# Tuning a nanobody against a head decoration protein

The starting design is a 126-residue nanobody that rests its CDR2 and CDR3 loops against a head decoration protein from Enterobacterales. All the structures and binding effects described here are computed, not measured.

Target sequence: MSEEVLTYFQPLGDSDPVYTARGAADLSAATPALTPLMLNETGKLVAWDGTKAGTAVGLLALSVADSATQVTYFKSGSWRLEDIQWPHGVSDEHLKRNAFVGTALSVV

Starting nanobody: QVQLVETGGGLVQPGGSLRLSCTASGFTISDTIMRWVRQAPGKGLEWLSGILVFIGFTTYADSVKGRFTISRDNAKNTLYLQMNSLQPDDTAVYFCAANKNIYGFIQLNSLENDYWGQGTQVTVSS

This is the structural model for those sequences.
């Protein structure tokens, strides 16, 4: 192309921004991205155990192949129920939808 | 030396399809954010699509949603844009772009990127 004049920009689309962070973790097994996380007794991030609503604090952003003492995780965003890697054996939809109540994460 | 190289552009009739490829060298795309952006003649940059490559989460501009599909092949270090139902207004130079910083605030519909390809021309005409 020859000379071009930059004049106008399309309005932005539909995605909400997301925040990621690093956190101290105690993951001892392979953990896929989008696994819900919770804090253990010593304040380290571990896989959410699925036992009580409102206890998940984040979603794993980078998968872990075998173990990790530091992880990257999402602190915000709207995430579809079917995309989240829920703990095995957790079937209660209301527990899942309310897992992150009190955070900037939403299950949709 | 980081490089993004777009291929697959060309001339296509209205209603046609093209598949663009963007191959990265000098970095691994699997832990990045990547985007497709275009610039039509006499216009500014228009964000089309973005992907959080590390989880496969994708978004699209309303103008291309349903017609364009972003995808990637981590083993080939390559990003793709499948473009269907092309119309004359889709005529533009198409760029792929990458941002290696995945920490903090992430907005997929952004033109802020660390690296840009040289672009590939797509022309839709009857």
């Amino acid at each position: 192309m020859s000379e071009e004049v930059l004049t106008y920009f399309q309005p932005l689309g539909d995605s909400d921004p997301v925040y990621t962070a690093r956190g101290a973790a105690d993951l001892s097994a392979a953990t896929p991205a989008l696994t819900p996380l919770m804090l253990n007794e010593t304040g380290k991030l571990v896989a959410w155990d699925g036992t009580k609503a409102g206890t998940a604090v984040g979603l794993l952003a980078l998968s872990v192949a075998d173990s990790a003492t530091q992880v990257t995780y999402f602190k915000s965003g709207s995430w579809r129920l079917e995309d989240i890697q829920w703990p095995h054996g957790v079937s209660d939809e209301h527990l899942k939808r309310n897992a992150f109540v009190g955070t900037a994460l939403s299950v949709v | 030396q980081v490089q993004l190289v777009e291929t697959g552009g060309g001339l296509v009739q209205p209603g046609g399809s093209l598949r663009l490829s963007c191959t990265a060298s000098g970095f691994t795309i699997s832990d990045t954010i990547m985007r497709w952006v275009r610039q039509a003649p006499g216009k500014g940059l228009e964000w089309l699509s973005g992907i959080l490559v590390f989880i496969g989460f994708t978004t699209y501009a309303d103008s291309v949603k349903g017609r364009f599909t972003i995808s990637r092949d981590n083993a080939k270090n390559t990003l793709y844009l499948q473009m269907n139902s092309l119309q004359p207004d889709d005529t533009a130079v198409y760029f792929c772009a990458a941002n290696k910083n995945i920490y903090g605030f992430i907005q997929l519909n952004s033109l802020e990127n660390d690296y840009w390809g040289q672009g590939t021309q797509v022309t839709v005409s009857s």

Residues are numbered sequentially along each chain, without an antibody numbering scheme.

In CDR2, the binder's Leu52, Phe54 and Ile55 cover a hydrophobic patch formed by the target's Leu34, Ala61, Leu62, Phe74 and Trp79. In CDR3, Ile102 and Gly104 hydrogen-bond through their backbones to target Thr20, as Ile106 does to target Val18. Between them, Tyr103 reaches target Arg22, and Phe105 lies on target Pro17 and Tyr19.

Each design below makes substitutions in the template, the best nanobody so far, and is compared with it.

## 1. Gly104Met

If Gly104Met is applied to the binder, binding is predicted to go down. This CDR3 glycine pairs backbone to backbone with target Thr20, and with methionine there the nanobody has no reliable pose. Such a close approach probably leaves little room for a side chain. Glycine stays.

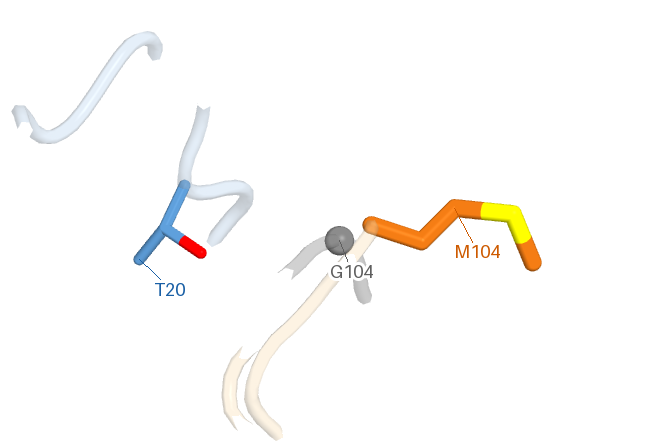
Gly104Met laid onto the earlier pose beside target Thr20, with the old residue in gray, the new in orange and the target in blue. The close-ups each come from a single predicted structure, whose polar contacts are dashed; the discussion ignores those that don't recur across predictions.

## 2. Tyr103His

Versus the template, the Tyr103His variant is predicted to be an equally good binder. Histidine lies against target Arg22 and Thr72 as tyrosine does, but the hydrogen bond to Arg22 disappears and the pose shifts. A smaller ring seems sufficient here, though it brings no advantage, and the template is unchanged.

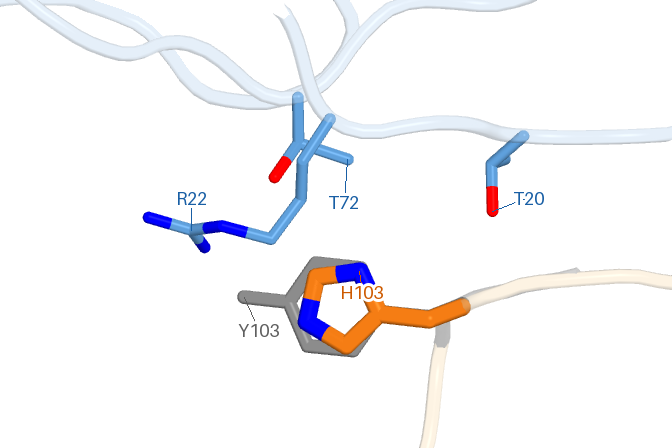
Tyr103His near target Thr20, Arg22 and Thr72, with the old binder laid onto the new pose.

## 3. Tyr103Glu

Predicted binding with Tyr103Glu improves. Glutamate gives up the contact with target Thr72 but stays against Arg22, where a salt bridge replaces tyrosine's hydrogen bond. In CDR1, the binder's Asp31 also comes to touch target Leu62. A negative charge likely suits the arginine better than either ring does. This design becomes the template.

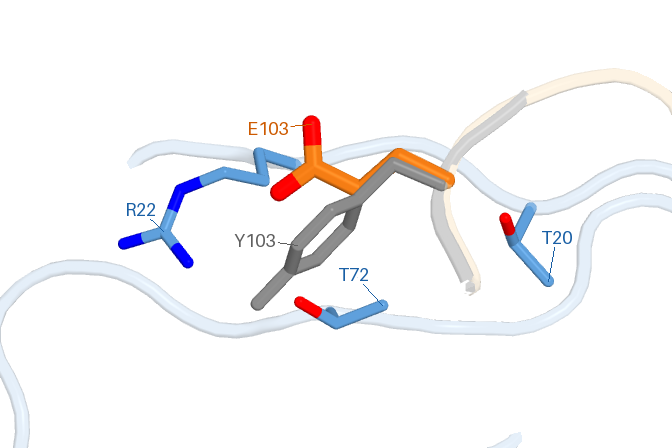
Tyr103Glu in the new pose, with target Thr20, Arg22 and Thr72.

## 4. Asn109Asp

The computed effect of Asn109Asp on binding is neutral. This CDR3 asparagine only grazes target Asp14, and aspartate makes no lasting contact with the target. Apparently little is lost at so peripheral a position. The template keeps Asn109.

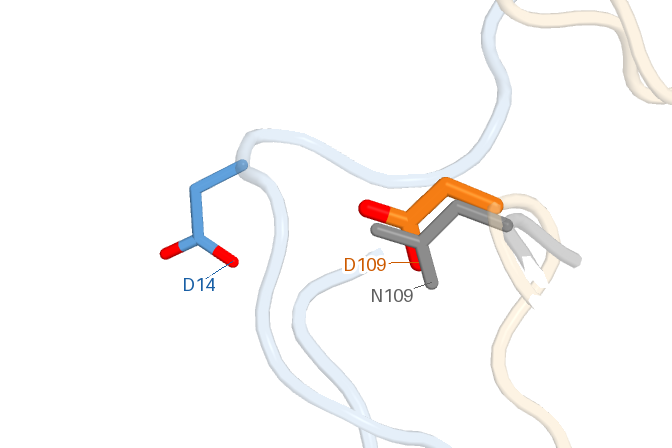
Asn109Asp beside target Asp14.

## 5. Asp31Glu and Phe57Arg

Together, Asp31Glu and Phe57Arg are predicted to make the nanobody bind better. In CDR1, glutamate keeps aspartate's contact with target Leu62. In CDR2, Phe57 rests on target Gln10, whereas arginine forms a salt bridge with target Asp16 and a hydrogen bond to the backbone of target Ser78.

Arginine's long, positively charged side chain is well suited to reaching such partners, but neither substitution is tested alone, so the gain belongs to the pair. Both are carried forward.

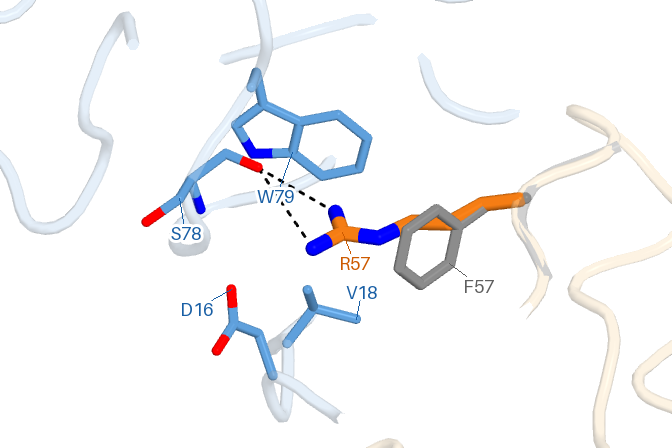
Phe57Arg in the new pose, with target Asp16, Val18, Ser78 and Trp79.

## 6. Ile55Trp

If the binder takes Ile55Trp, binding is expected to fall sharply. Isoleucine nestles against target Leu34, Phe74 and Trp79. Tryptophan keeps the first two, adds target Ala61 and Leu62, and hydrogen-bonds to the Ala61 backbone, but loses Trp79.

Its CDR2 neighbors rearrange too. Leu52 leaves target Phe74, Phe54 trades target Ala61 and Leu62 for Ala33, and Arg57 picks up contacts with target Val18 and the Asp16 backbone. The bulky ring appears to displace well-seated residues, at a cost the new contacts cannot repay. Ile55 stays.

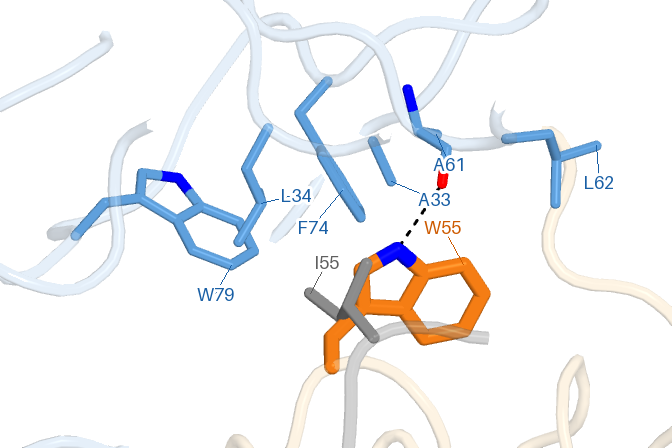
Ile55Trp among target Ala33, Leu34, Ala61, Leu62, Phe74 and Trp79.

## 7. Ser30Asp and Ile102Leu

Versus the template, the variant with Ser30Asp and Ile102Leu is predicted to be the weaker binder. Position 30 in CDR1 has no stable contact before or after. In CDR3, leucine keeps the backbone hydrogen bond to target Thr20 and the contact with Leu62, but loses the one that the template's isoleucine makes with target Thr72. The pose also shifts. This design alone cannot divide the blame, and neither substitution is kept.

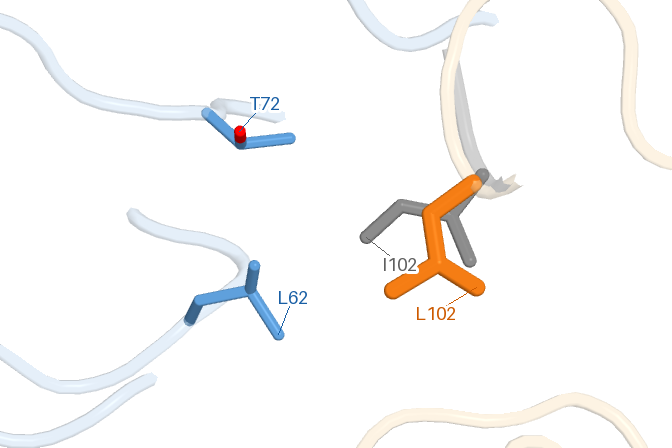
Ile102Leu with target Leu62 and Thr72.

## 8. Phe105Tyr

Modelled binding with Phe105Tyr holds. Either ring lies on target Pro17 and Tyr19, so the added hydroxyl seems to be tolerated without contributing much. A hydrogen bond appears elsewhere, between binder Asp73 and target Ser2, with no evident benefit. The template is unchanged.

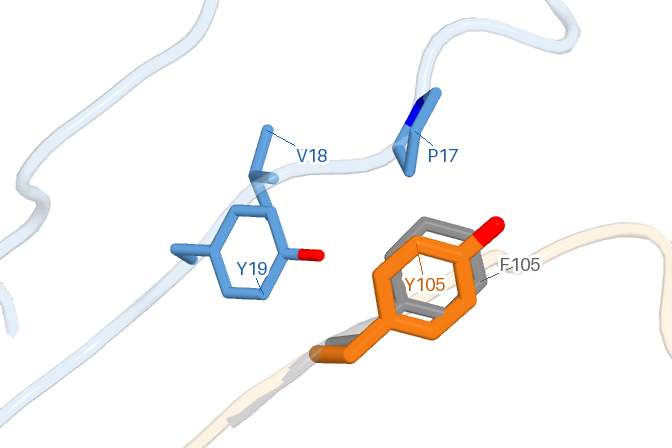
Phe105Tyr in the new pose, with target Pro17, Val18 and Tyr19.

## 9. Ile102Leu

On its own, Ile102Leu has a strongly negative effect on predicted binding. Again the contacts with target Thr20 and Leu62 survive while that with Thr72 is lost. Isoleucine branches next to the backbone and leucine one carbon farther out, which may alter both the fit and the shape of the loop.

This points to leucine as the liability in design 7, although the contacts do not explain why the drop is milder alongside Ser30Asp. Ile102 stays.

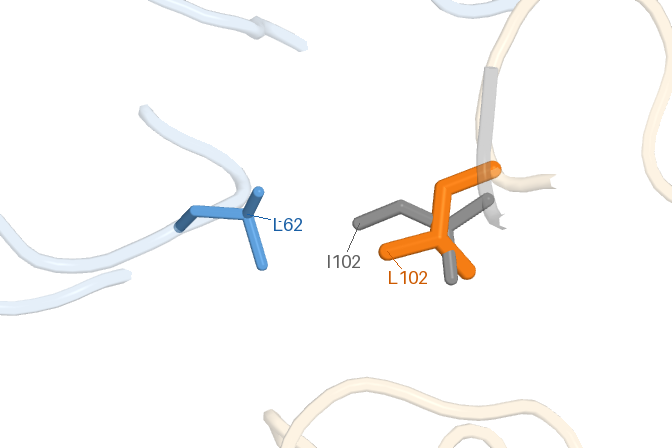
Ile102Leu in the new pose, beside target Leu62.

## 10. Ile102Leu and Glu103Arg

Combining Ile102Leu with Glu103Arg is predicted to make the nanobody bind far worse. No dependable pose emerges, so the new contacts are unknown. Arginine replaces the salt-bridge partner of target Arg22 with a like charge, which plausibly repels it. Leucine alone is already very costly, however, so the share due to charge reversal is uncertain. Both are discarded.

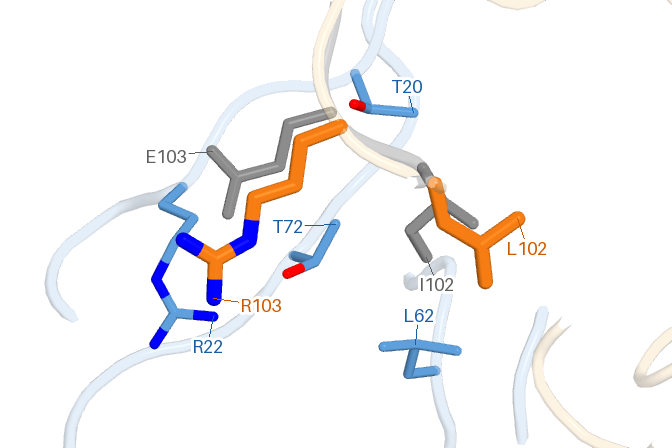
Ile102Leu and Glu103Arg with target Thr20, Arg22, Leu62 and Thr72.

## 11. Asn109Asp

If Asn109Asp is applied to the current template, binding is expected to stay flat. The asparagine now rests against target Ser15, while aspartate again finds no stable partner. As in design 4, the contact seems dispensable, and the substitution is not adopted.

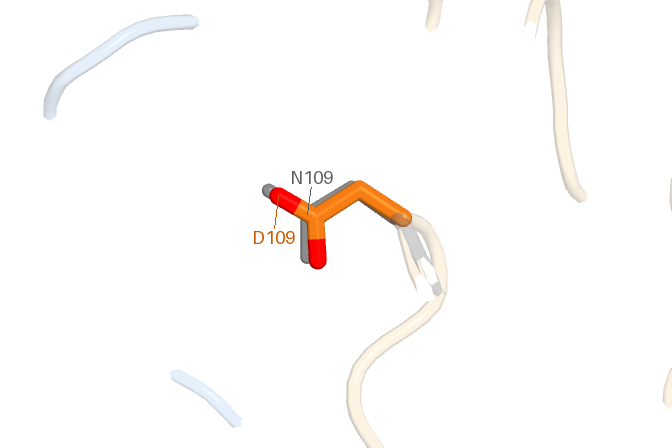
Asn109Asp in the new pose, with no target residue close enough to draw.

## 12. Glu103Gly and Ile106Ser

Against the template, the variant with Glu103Gly and Ile106Ser is predicted to be a much weaker binder. It cannot be placed on the target with confidence. Glycine removes the side chain that pairs with target Arg22 and may loosen CDR3. Serine could still bond to the backbone of target Val18, but lacks the hydrophobic bulk that isoleucine sets against it. Either loss could matter, and neither substitution is kept.

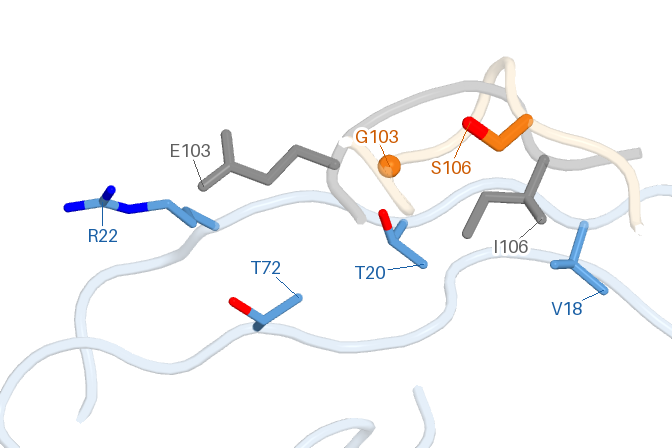
Glu103Gly and Ile106Ser laid onto the earlier pose, with target Val18, Thr20, Arg22 and Thr72.

## 13. Leu52Glu and Phe105Pro

Predicted binding with Leu52Glu and Phe105Pro worsens greatly, and no convincing pose remains. Glutamate brings a charge to where leucine meets target Phe74. Proline removes the aromatic ring from target Pro17 and Tyr19 and constrains the backbone between the binder's hydrogen-bonding Gly104 and Ile106. Both are plausible causes, and this design cannot separate them. The template stands.

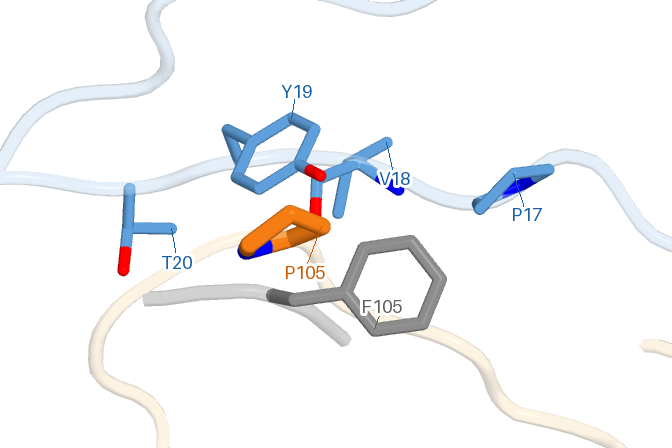
Phe105Pro laid onto the earlier pose, with target Pro17, Val18, Tyr19 and Thr20.

## 14. Ile55Val and Phe105Arg

The joint effect of Ile55Val and Phe105Arg on computed binding is positive. Valine, a carbon smaller than isoleucine, still touches target Leu34, Phe74 and Trp79. Arginine takes over phenylalanine's place on target Pro17 and Tyr19, where its aliphatic stem and flat, charged tip may serve in place of a ring.

Since the partners are unchanged, the contacts do not explain the gain or show which substitution supplies it. Both enter the template.

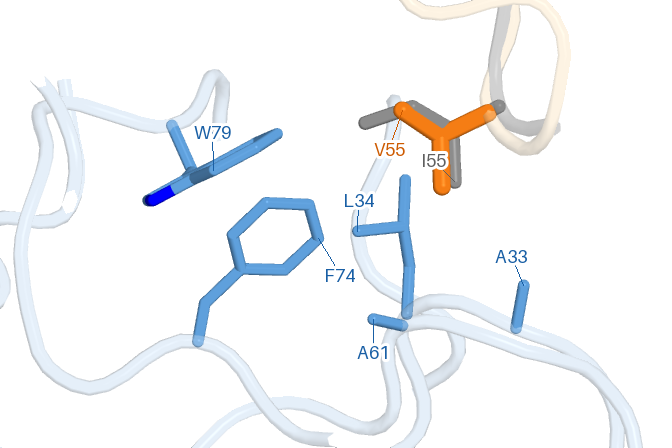
Ile55Val in the new pose, with target Ala33, Leu34, Ala61, Phe74 and Trp79.

## 15. Ile102Met and Gly104Gln

Ile102Met with Gly104Gln is expected to make the nanobody bind much worse, and its pose becomes uncertain. An unbranched methionine replaces the isoleucine lying on target Leu62 and Thr72, while glutamine adds bulk where glycine meets target Thr20. The result echoes the sensitivity of both positions in designs 1 and 9, without isolating either. Neither substitution is carried forward.

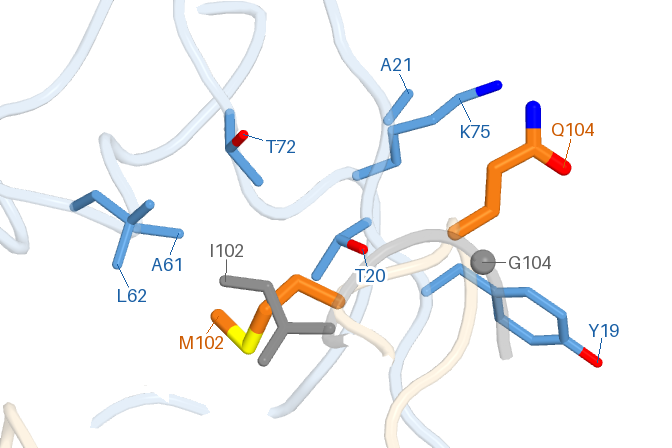
Ile102Met and Gly104Gln laid onto the earlier pose, with target residues including Thr20, Leu62 and Thr72.

## 16. Val53Thr

Versus the template, the Val53Thr variant is predicted to be the stronger binder. Neither residue makes lasting contact with the target, so the contacts offer no explanation. Threonine has nearly valine's shape, with a hydroxyl in place of a methyl, and might help settle CDR2 between the binder's Leu52 and Phe54. The substitution is kept.

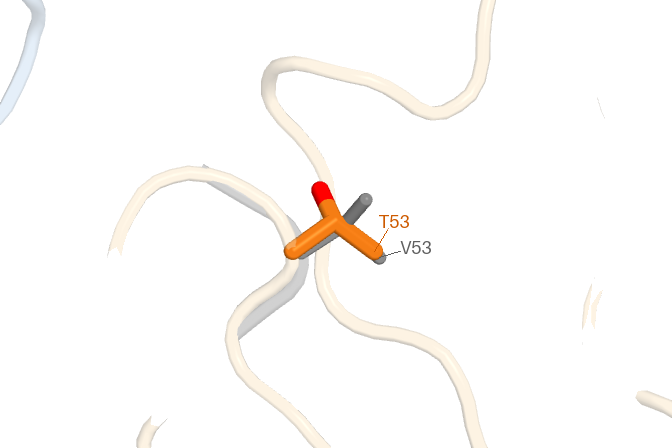
Val53Thr, with no target residue close enough to draw.

## The final design

Design 16 is the best overall, with predicted binding far better than the start. It carries Asp31Glu, Val53Thr, Ile55Val, Phe57Arg, Tyr103Glu and Phe105Arg.

Final nanobody: QVQLVETGGGLVQPGGSLRLSCTASGFTISETIMRWVRQAPGKGLEWLSGILTFVGRTTYADSVKGRFTISRDNAKNTLYLQMNSLQPDDTAVYFCAANKNIEGRIQLNSLENDYWGQGTQVTVSS

Its interface is modelled with confidence. Binder Glu103 lies against target Arg22, and binder Arg57 meets target Trp79 and the Ser78 backbone. Neither retains its earlier salt bridge in this model, so those pairings deserve some caution.

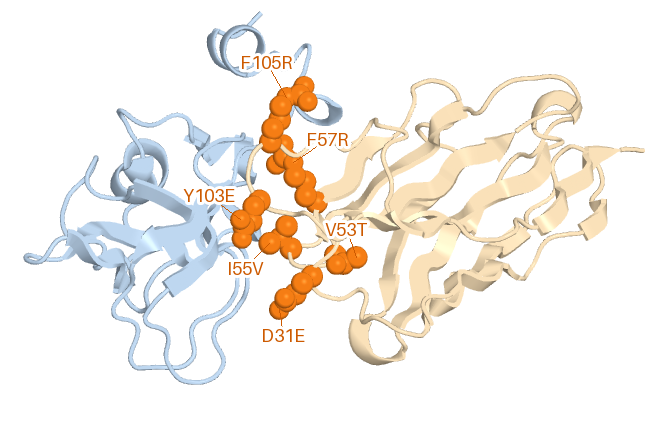
The final complex, with the target in pale blue, the binder in pale orange and the side chains that differ from the start as orange spheres.

## What this target wants

The predictions favor a CDR3 whose backbone runs close along target Val18 and Thr20, with isoleucine at binder position 102, glycine at 104 and probably a hydrophobic residue at 106. Glutamate is the best option tried at 103, opposite target Arg22. Position 105 can cover target Pro17 and Tyr19 with either an aromatic ring or arginine.

In CDR2, they favor hydrophobic side chains at 52, 54 and 55 for the patch around target Phe74, with a compact valine or isoleucine at 55. Threonine is preferred to valine at 53, and arginine at 57 is favored together with glutamate at 31 in CDR1.

They argue against bulk at binder positions 55 and 104, and against even the conservative change to leucine at 102. Charge at 52, arginine or glycine at 103, proline at 105 and serine at 106 also look risky, though each is tested only in combination.